Q: The target is ribosomal subunit interface protein: MKVQINTDKNIEGSARLESYFAAETEKSLDRFQDKITRVEIHFGDENGEKFSLHDKKCVIEVRPVKLQPITVTEHAESLEKAFSGALAKAKKSLTTTFEKIKEH

The starting binder is: MSPEEELEEIAREIKELAEEAKKGKGLKKLLKKLKKVFKKAEEAFDRAIKAADPERRPIYVDMYERILKLYNRTKKAIKRAQ

This is the structural model for those sequences.
């Protein structure tokens, strides 16, 4: 499983946050590692520079082997909270997807 | 000094540099100072994450995110004033 993180272009210092989020993704999705080829994580800021309490966005796209991609989105007050919420949604979606395949 | 106190002190240092930059003098020296202070932030973050209990890591991640935003805003402001 390959994890790729995309943030705003040319943000100096973002590599440490990216390393943290990549490691957490690998840990959280480890039980699916043989069933996933790629995970893409995108961070954004919906409202730019205006004051906003919930303007951080994390989108996670998971590419399971031989299945359509799964995409989840979470908005929150910080990158970490948006990431954690999106990751939880991705894990739930993967669990449901593979449990349905196994039942059939 | 706790990792939280270290990161808060670094944030204060960057805020002080941002206020000095508004005066519009010594901008090249301020930019050098800003980059040195930010390197301290990167090192403090690495130490904080390595030592932290899992429950505390999100707190340090949020603090570093704020420092990163402040650093990039201040750097941009200094370059515009040049």
């Amino acid at each position: 499983m390959k994890v790729q993180i995309n943030t705003d272009k040319n943000i100096e210092g973002s590599a440490r946050l990216e390393s943290y989020f990549a490691a957490e993704t690998e840990k959280s999705l480890d039980r699916f590692q043989d069933k996933i080829t790629r995970v893409e994580i995108h961070f954004g800021d919906e409202n730019g520079e205006k004051f906003s309490l919930h303007d951080k966005k994390c989108v996670i796209e998971v590419r399971p082997v031989k299945l359509q991609p799964i995409t989840v989105t979470e908005h929150a007050e910080s990158l970490e909270k948006a990431f954690s919420g999106a990751l939880a949604k991705a894990k739930k979606s993967l669990t449901t997807t593979f449990e349905k395949i196994k039942e059939h | 000094m706790s990792p939280e106190e270290e990161l808060e002190e670094i944030a204060r240092e960057i805020k002080e540099l941002a206020e000095e930059a508004k005066k519009g003098k010594g901008l090249k020296k301020l930019l050098k100072k800003l980059k040195k202070v930010f390197k301290k932030a990167e090192e403090a973050f690495d130490r904080a994450i390595k030592a932290a209990d899992p429950e505390r890591r999100p707190i340090y991640v949020d603090m570093y995110e704020r420092i990163l935003k402040l650093y990039n805003r201040t750097k941009k402001a200094i370059k515009r004033a040049q």

A: All structures and binding effects here are predictions from computer models, not measurements.

Q: The first trial is D46E/V61K. Binder Asp46, in helix 2, salt-bridges target Arg16, and Val61, in helix 3, packs against target Tyr20, Phe21 and Glu80. Is this predicted to benefit binding?

A: No, it is strongly detrimental, and no reliable complex emerges. A charged lysine probably suits that aromatic patch poorly, though neither edit is tested alone.

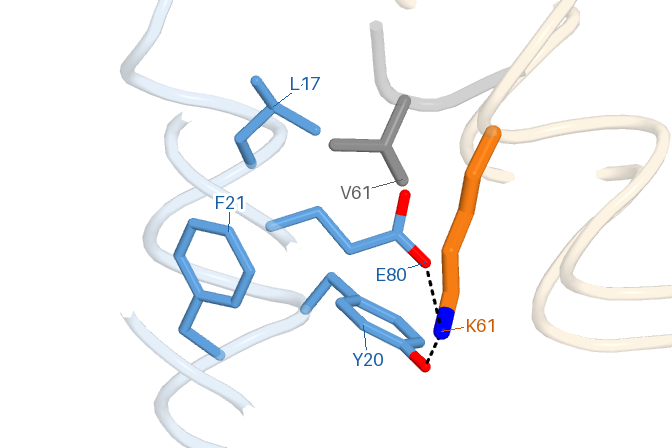
V61K beside target Tyr20, Phe21 and Glu80, with the old side chain gray, the new one orange and target residues blue. These views use one predicted model apiece and draw its polar contacts as dashes; some don't hold up in repeat predictions, and the text doesn't count them.

Q: Next is D62L/Y64F/E65Q, in helix 3. Asp62 hydrogen-bonds to target Ser78. Tyr64 lies against target Arg16 and Leu17 and bonds to the Gly13 backbone, while Glu65 bonds to the Leu79 backbone. Is the predicted effect enhancing, neutral or detrimental?

A: Severely detrimental, with no trustworthy pose. Altering three hydrogen-bonding groups at once may remove too much anchoring.

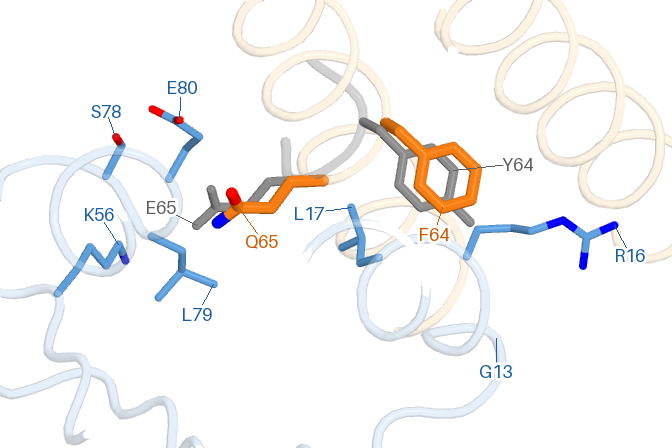
E65Q and Y64F near target Gly13, Leu17 and Leu79.

Q: In the same helix, Leu68 rests on target Ile11, Gly13 and Ser14, and Tyr71 hydrogen-bonds to target Glu12. Does L68K/Y71F reduce predicted affinity?

A: Yes, it seems to fall sharply, and the placement becomes uncertain. Burying a charge and deleting a bonding hydroxyl could both be costly.

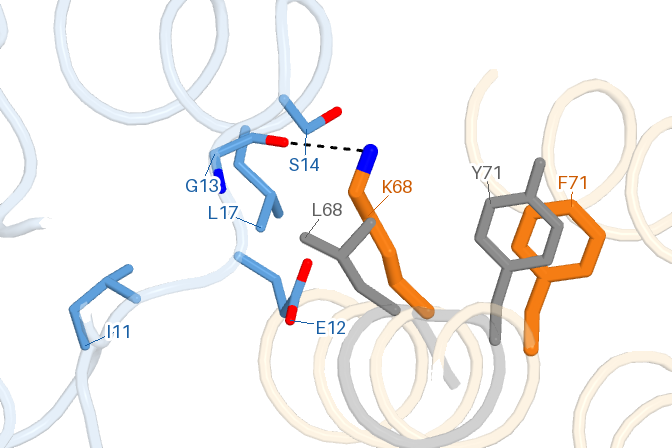
L68K and Y71F with target Ile11 through Ser14.

Q: Pro58, early in helix 3, packs against target Glu80. Does P58G/D62A/Y71L, which also replaces the partners of target Ser78 and Glu12, lower computed affinity?

A: Yes, it lowers it. Gly58 only grazes Glu80, and Ala62 and Leu71 find no lasting partner, so the binder probably loses grip at both ends of this helix.

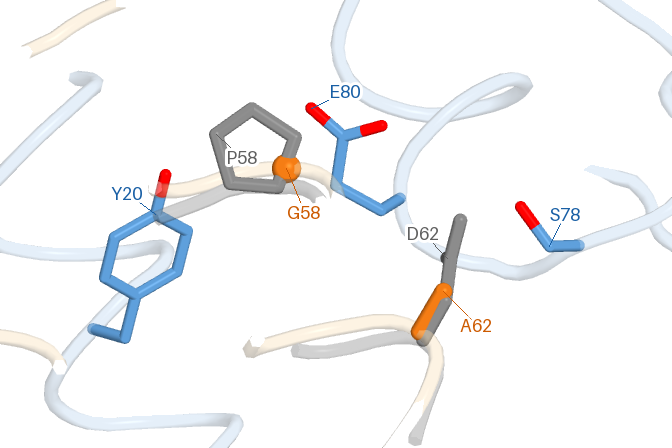
D62A and P58G near target Ser78 and Glu80.

Q: Phe45, in helix 2, and Tyr64 both lean on target Arg16. How does F45L/Y64Q stack up against the baseline, still the starting design, on predicted binding?

A: Far behind, without a dependable pose. Losing both rings plausibly hollows out the middle of the interface.

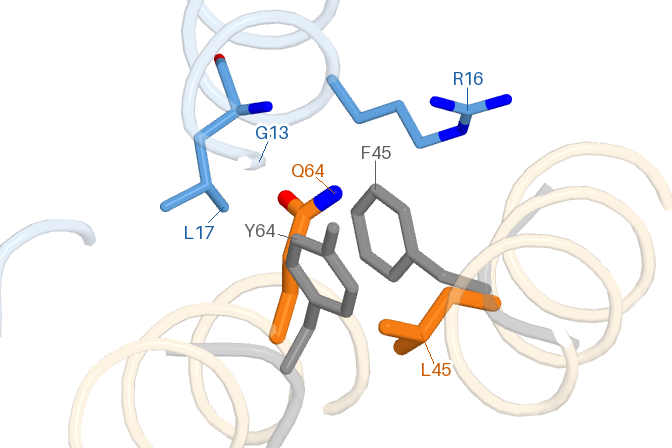
Y64Q and F45L, overlaid on the earlier design's pose, with target Gly13, Arg16 and Leu17.

Q: D46E/P58D changes the acid paired with target Arg16 and the proline against target Glu80. Can it be regarded as beneficial in the model?

A: No, it is detrimental. Glu46 keeps the salt bridge but not the packing, while Asp58 bonds to target Ser78 and Lys81. Binder Asp62 and Glu65 lose their hydrogen bonds, which may outweigh the new pairings.

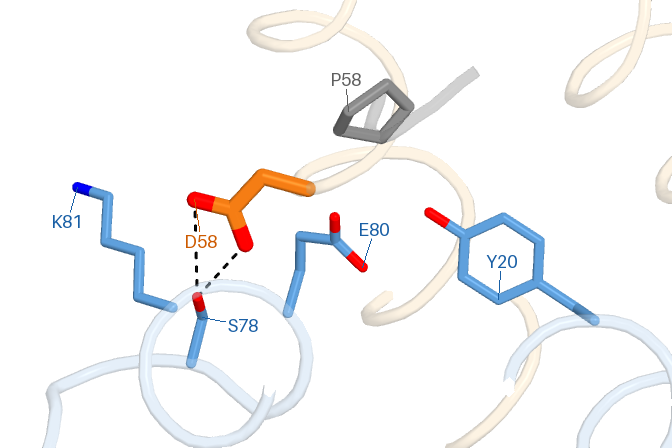
P58D among target Ser78, Glu80 and Lys81.

Q: Val61 meets the target's aromatic pair and Glu65 its Leu79. How would you classify V61M/E65N for predicted affinity?

A: Strongly detrimental, with no convincing pose. Methionine may be too long for valine's niche, or the lost acid may matter.

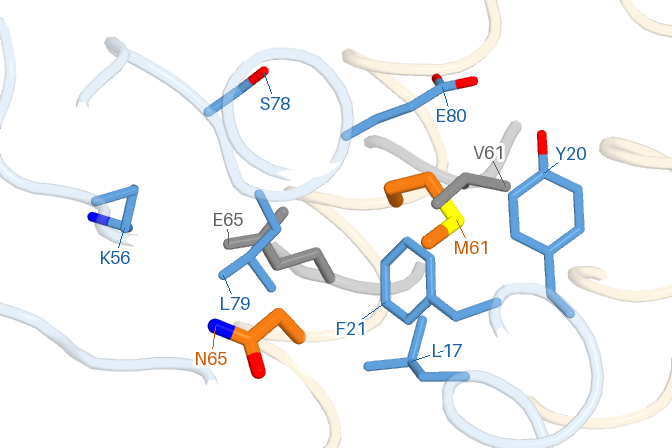
V61M and E65N near target Tyr20, Phe21 and Leu79.

Q: D46L/Y64F replaces the acid bridging to target Arg16 and the tyrosine bonded to target Gly13. Does modelled affinity drop?

A: Yes, it seems to. Both new side chains still pack, but neither can make the old polar link, and binder Tyr71 loses its bond to target Glu12. Nonpolar contact alone appears insufficient.

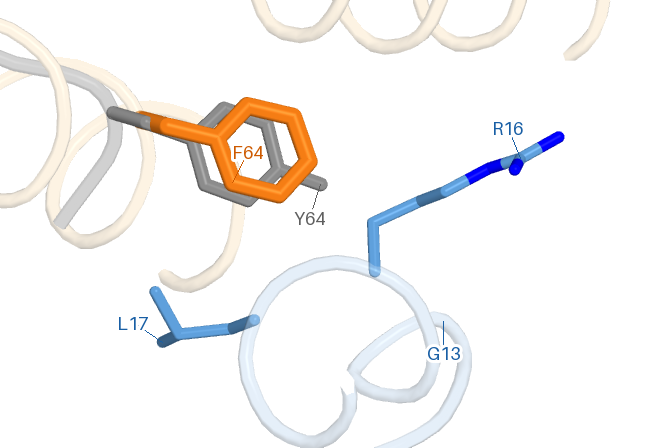
Y64F beside target Gly13, Arg16 and Leu17.

Q: Phe45 touches only target Arg16, and Leu68 covers target Ile11, Gly13 and Ser14. Does F45W/L68I reduce predicted affinity?

A: No, it raises it, and this becomes the baseline. Trp45 spans target Arg16, Leu17 and Tyr20, while Ile68 meets Gly13 and Leu17. Binder Glu65 and Lys69 gain salt bridges to target Lys56 and Asp45. Fuller coverage of the target's helix is a likely reason, though the credit cannot be divided.

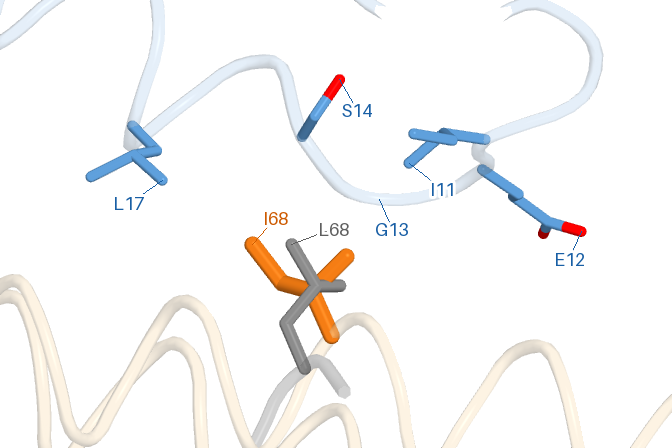
L68I near target Gly13 and Leu17.

Q: Next is D46V/E65T/K69R. Asp46 pairs with target Arg16, Glu65 with target Lys56, and Lys69, in helix 3, with target Asp45. How does it compare on predicted binding?

A: Behind the baseline. Val46 and Thr65 keep some packing, but all those salt bridges vanish and Arg69 stays near positive Lys56. Poorer charge matching probably explains it.

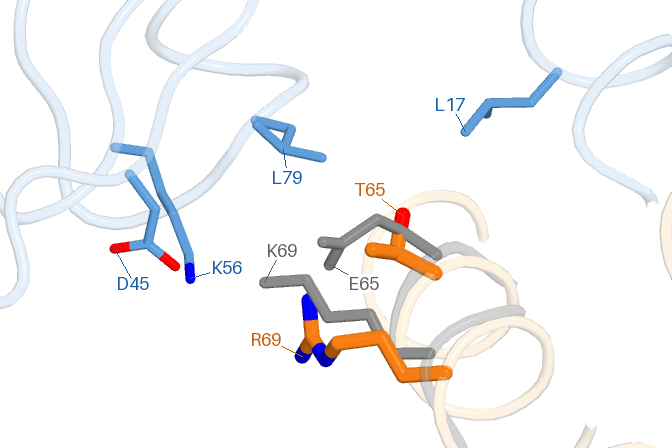
E65T and K69R near target Asp45, Lys56 and Leu79.

Q: Asn72, late in helix 3, hydrogen-bonds to the backbone of target Glu12, and Asp46 still holds target Arg16. Is D46E/N72K expected to help?

A: No, it hurts. Glu46 preserves its contacts, but Lys72 trades the bond for packing on target Ile11, and binder Asp62 releases target Ser78. The lost hydrogen bonds are the likely cost.

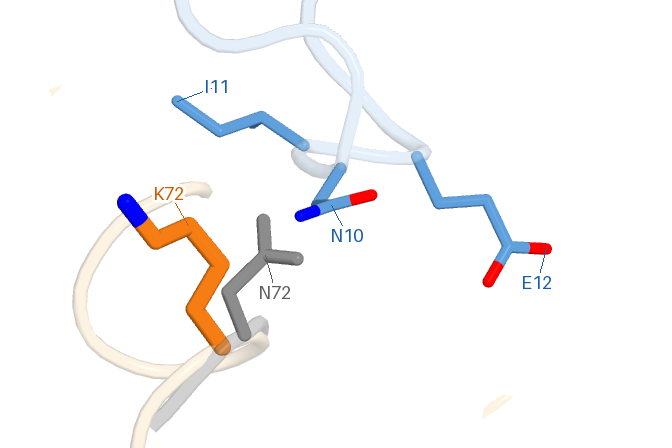
N72K beside target Asn10, Ile11 and Glu12.

Q: Pro58 touches target Glu80, Ile68 touches Gly13 and Leu17, and Asn72 holds Glu12. Is P58R/I68Y/N72K predicted to be enhancing, neutral or detrimental?

A: Detrimental. Arg58 bridges to Glu80 and Tyr68 bonds to the Gly13 backbone, but Lys72 lacks asparagine's bond, and both binder Trp45 and position 68 leave Leu17. The bulky tyrosine may push helix 2 away.

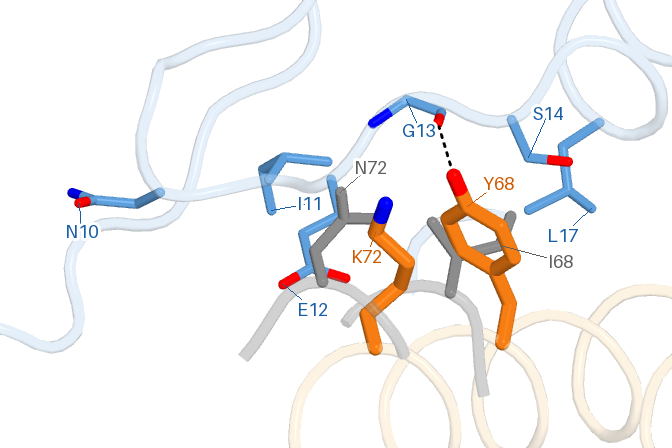
I68Y and N72K along target Glu12, Gly13 and Ser14.

Q: Binder Arg57, in helix 3, bridges to target Glu24 near Lys27. Glu65 packs on target Leu17 and Leu79, between Lys56 and Asp45. Does R57K/E65D weaken predicted binding?

A: No, it seems to strengthen, giving a new baseline. Lys57 drops the bridge and Asp65 keeps only Leu79, so the contacts explain this poorly. Possibly it helps that the shorter acid avoids target Asp45 and that binder Asp62 gains a bond to target Glu80's backbone.

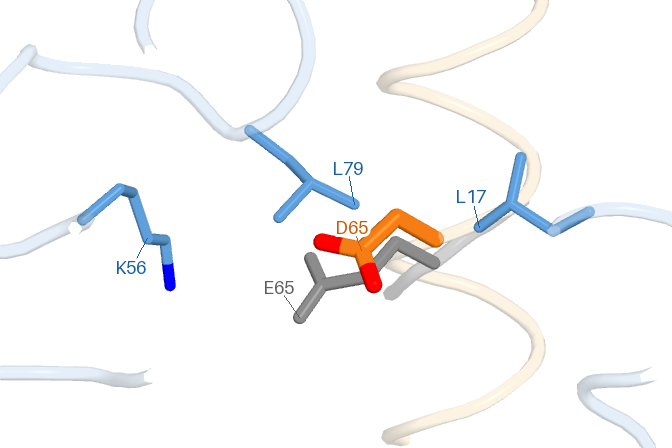
E65D with target Leu17, Lys56 and Leu79.

Q: Leu7 in helix 1 and Lys33 in helix 2 have no stable target contacts, while Lys69 sits near target Lys56. Does L7F/K33E/K69Q reduce computed affinity?

A: No, it raises it, and all three edits carry forward. Gln69 merely brushes Lys56, which now salt-bridges binder Asp65. Relieved repulsion is the likely cause, although Phe7 and Glu33, still out of contact, could contribute indirectly.

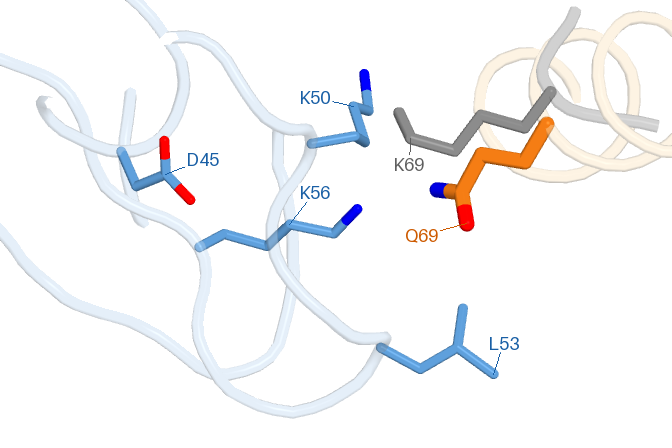
K69Q near target Asp45 and Lys56.

Q: Pro58 rests on target Glu80, and Asn72 contacts target Ile11 and Glu12. Where does P58E/N72D stand on predicted binding?

A: Far behind the baseline. Glu58 bonds to target Ser78 and Lys81, and Asp72 keeps the backbone bond, but binder Tyr71 loses its bond to Glu12. Added acids beside Glu12 and Glu80 may be unwelcome.

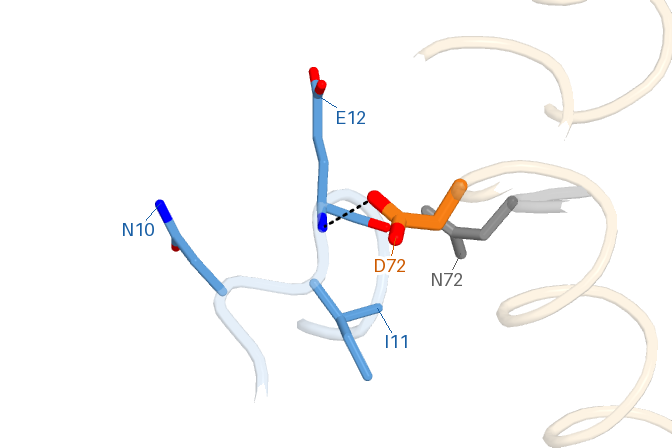
N72D beside target Ile11 and Glu12.

Q: Binder Lys57 packs on target Tyr20, Asp62 bonds to target Ser78 and the Leu79 and Glu80 backbone, and Ile68 touches Leu17. Is K57R/D62S/I68L beneficial in the model?

A: No, it is very detrimental. Arg57 leaves Tyr20, Ser62 hardly reaches the target, and Leu68 shifts back toward Ile11. Losing aspartate's hydrogen-bond network probably matters, but two earlier edits are also reversed.

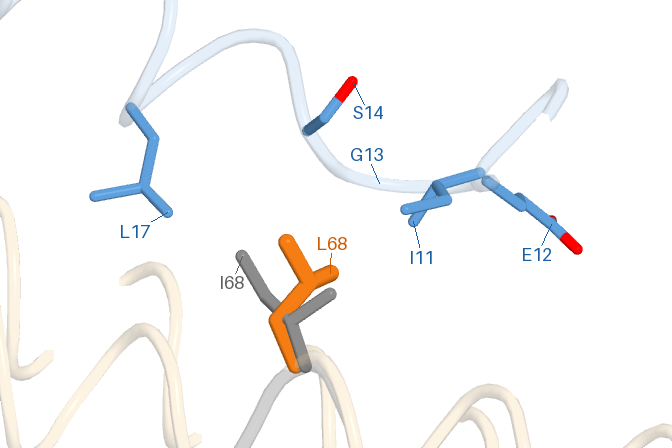
I68L with target Ile11, Gly13, Ser14 and Leu17.

Q: Glu42, in helix 2, bridges to target Arg16, and Asp65 to target Lys56. How does E42K/D65S affect predicted affinity?

A: It is detrimental. Lys42 puts a positive charge beside Arg16, and Ser65 only skims target Leu17 and Leu79. Both basic sites appear to want acidic partners.

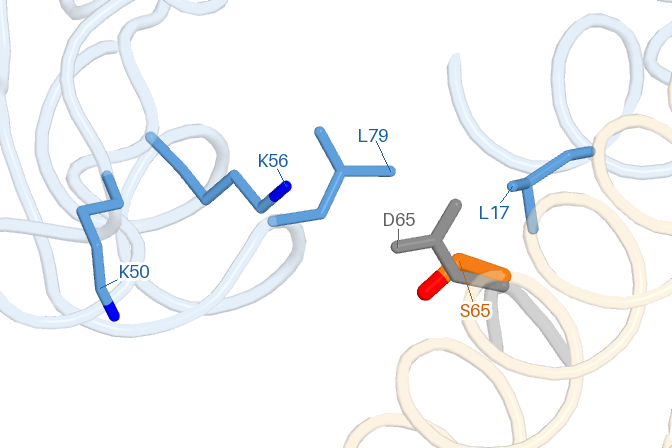
D65S near target Leu17, Lys56 and Leu79.

Q: Phe38, in helix 2, covers target Gly13, Asp65 pairs with Lys56, and Asn72 bonds to Glu12. Does F38V/D65Y/N72E lower modelled affinity?

A: Yes, it seems to. Tyr65 packs broadly and bonds to target Asp45, but Val38 loses Gly13, Glu72 loses the backbone bond, and binder Lys75 releases Glu12. The extra packing apparently cannot replace these contacts and the Lys56 bridge.

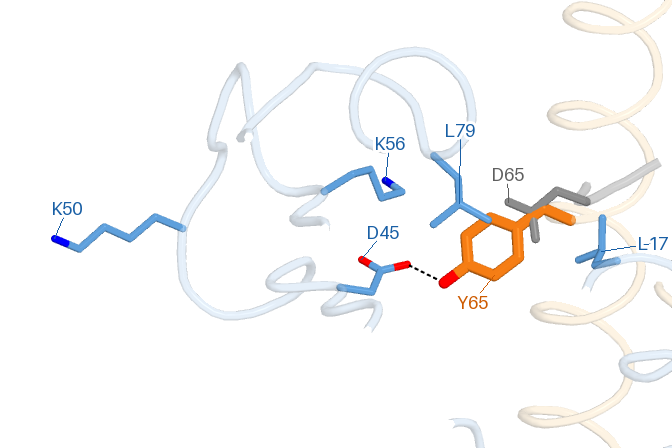
D65Y among target Leu17, Asp45, Lys56 and Leu79.

Q: Trp45 lies across target Arg16, Leu17 and Tyr20, and Tyr64 against Leu17. Does W45R/Y64L reduce predicted affinity?

A: Yes, greatly, leaving no credible pose. It removes both central rings and puts a positive charge near Arg16, either of which could disrupt docking.

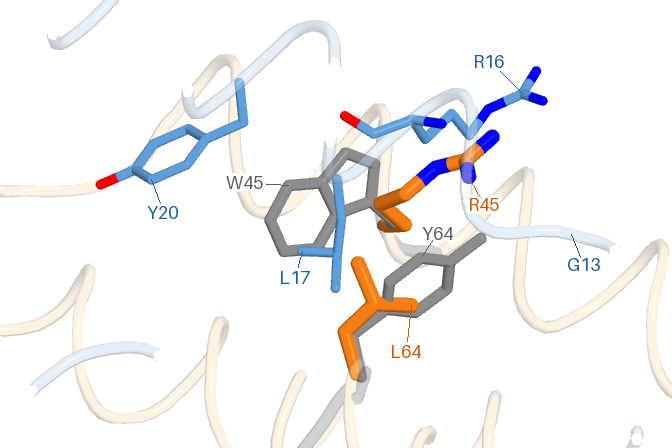
W45R and Y64L, superimposed on the earlier design's pose, with target Arg16, Leu17 and Tyr20.

Q: Which design is best overall?

A: The one carrying L7F/K33E/F45W/R57K/E65D/L68I/K69Q, with a confidently modelled interface and far better predicted binding than the start: MSPEEEFEEIAREIKELAEEAKKGKGLKKLLKELKKVFKKAEEAWDRAIKAADPERKPIYVDMYDRIIQLYNRTKKAIKRAQ

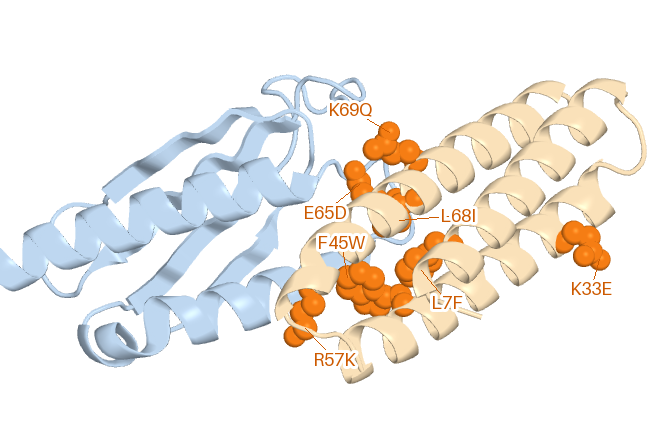
The final complex, with the target pale blue, the binder pale orange and side chains that differ from the start as orange spheres.

Q: What does this target want from a binder?

A: The predictions favor a nonpolar center on the target helix bearing Leu17, Tyr20 and Phe21: binder Trp45 and Tyr64 as large rings, with compact, branched Val61, Ile49 and Ile68 around them and Phe38 over target Gly13.

At the edges they favor matched polar partners. Binder Glu42 and Asp46 hold target Arg16, Asp62 bonds to target Ser78 and the backbone beyond it, and Asp65 pairs with target Lys56, with neutral Gln69 nearby. Binder Tyr71, Asn72 and Lys75 hold target Glu12, while Pro58 and Lys57 rest on target Glu80 and Tyr20.

They disfavor charges in the center, loss of the central rings, positive residues facing target Arg16 or Lys56, and replacing binder Pro58, Asp62 or Asn72, even when new contacts appear. Because edits always come in groups, each single-position preference remains an inference.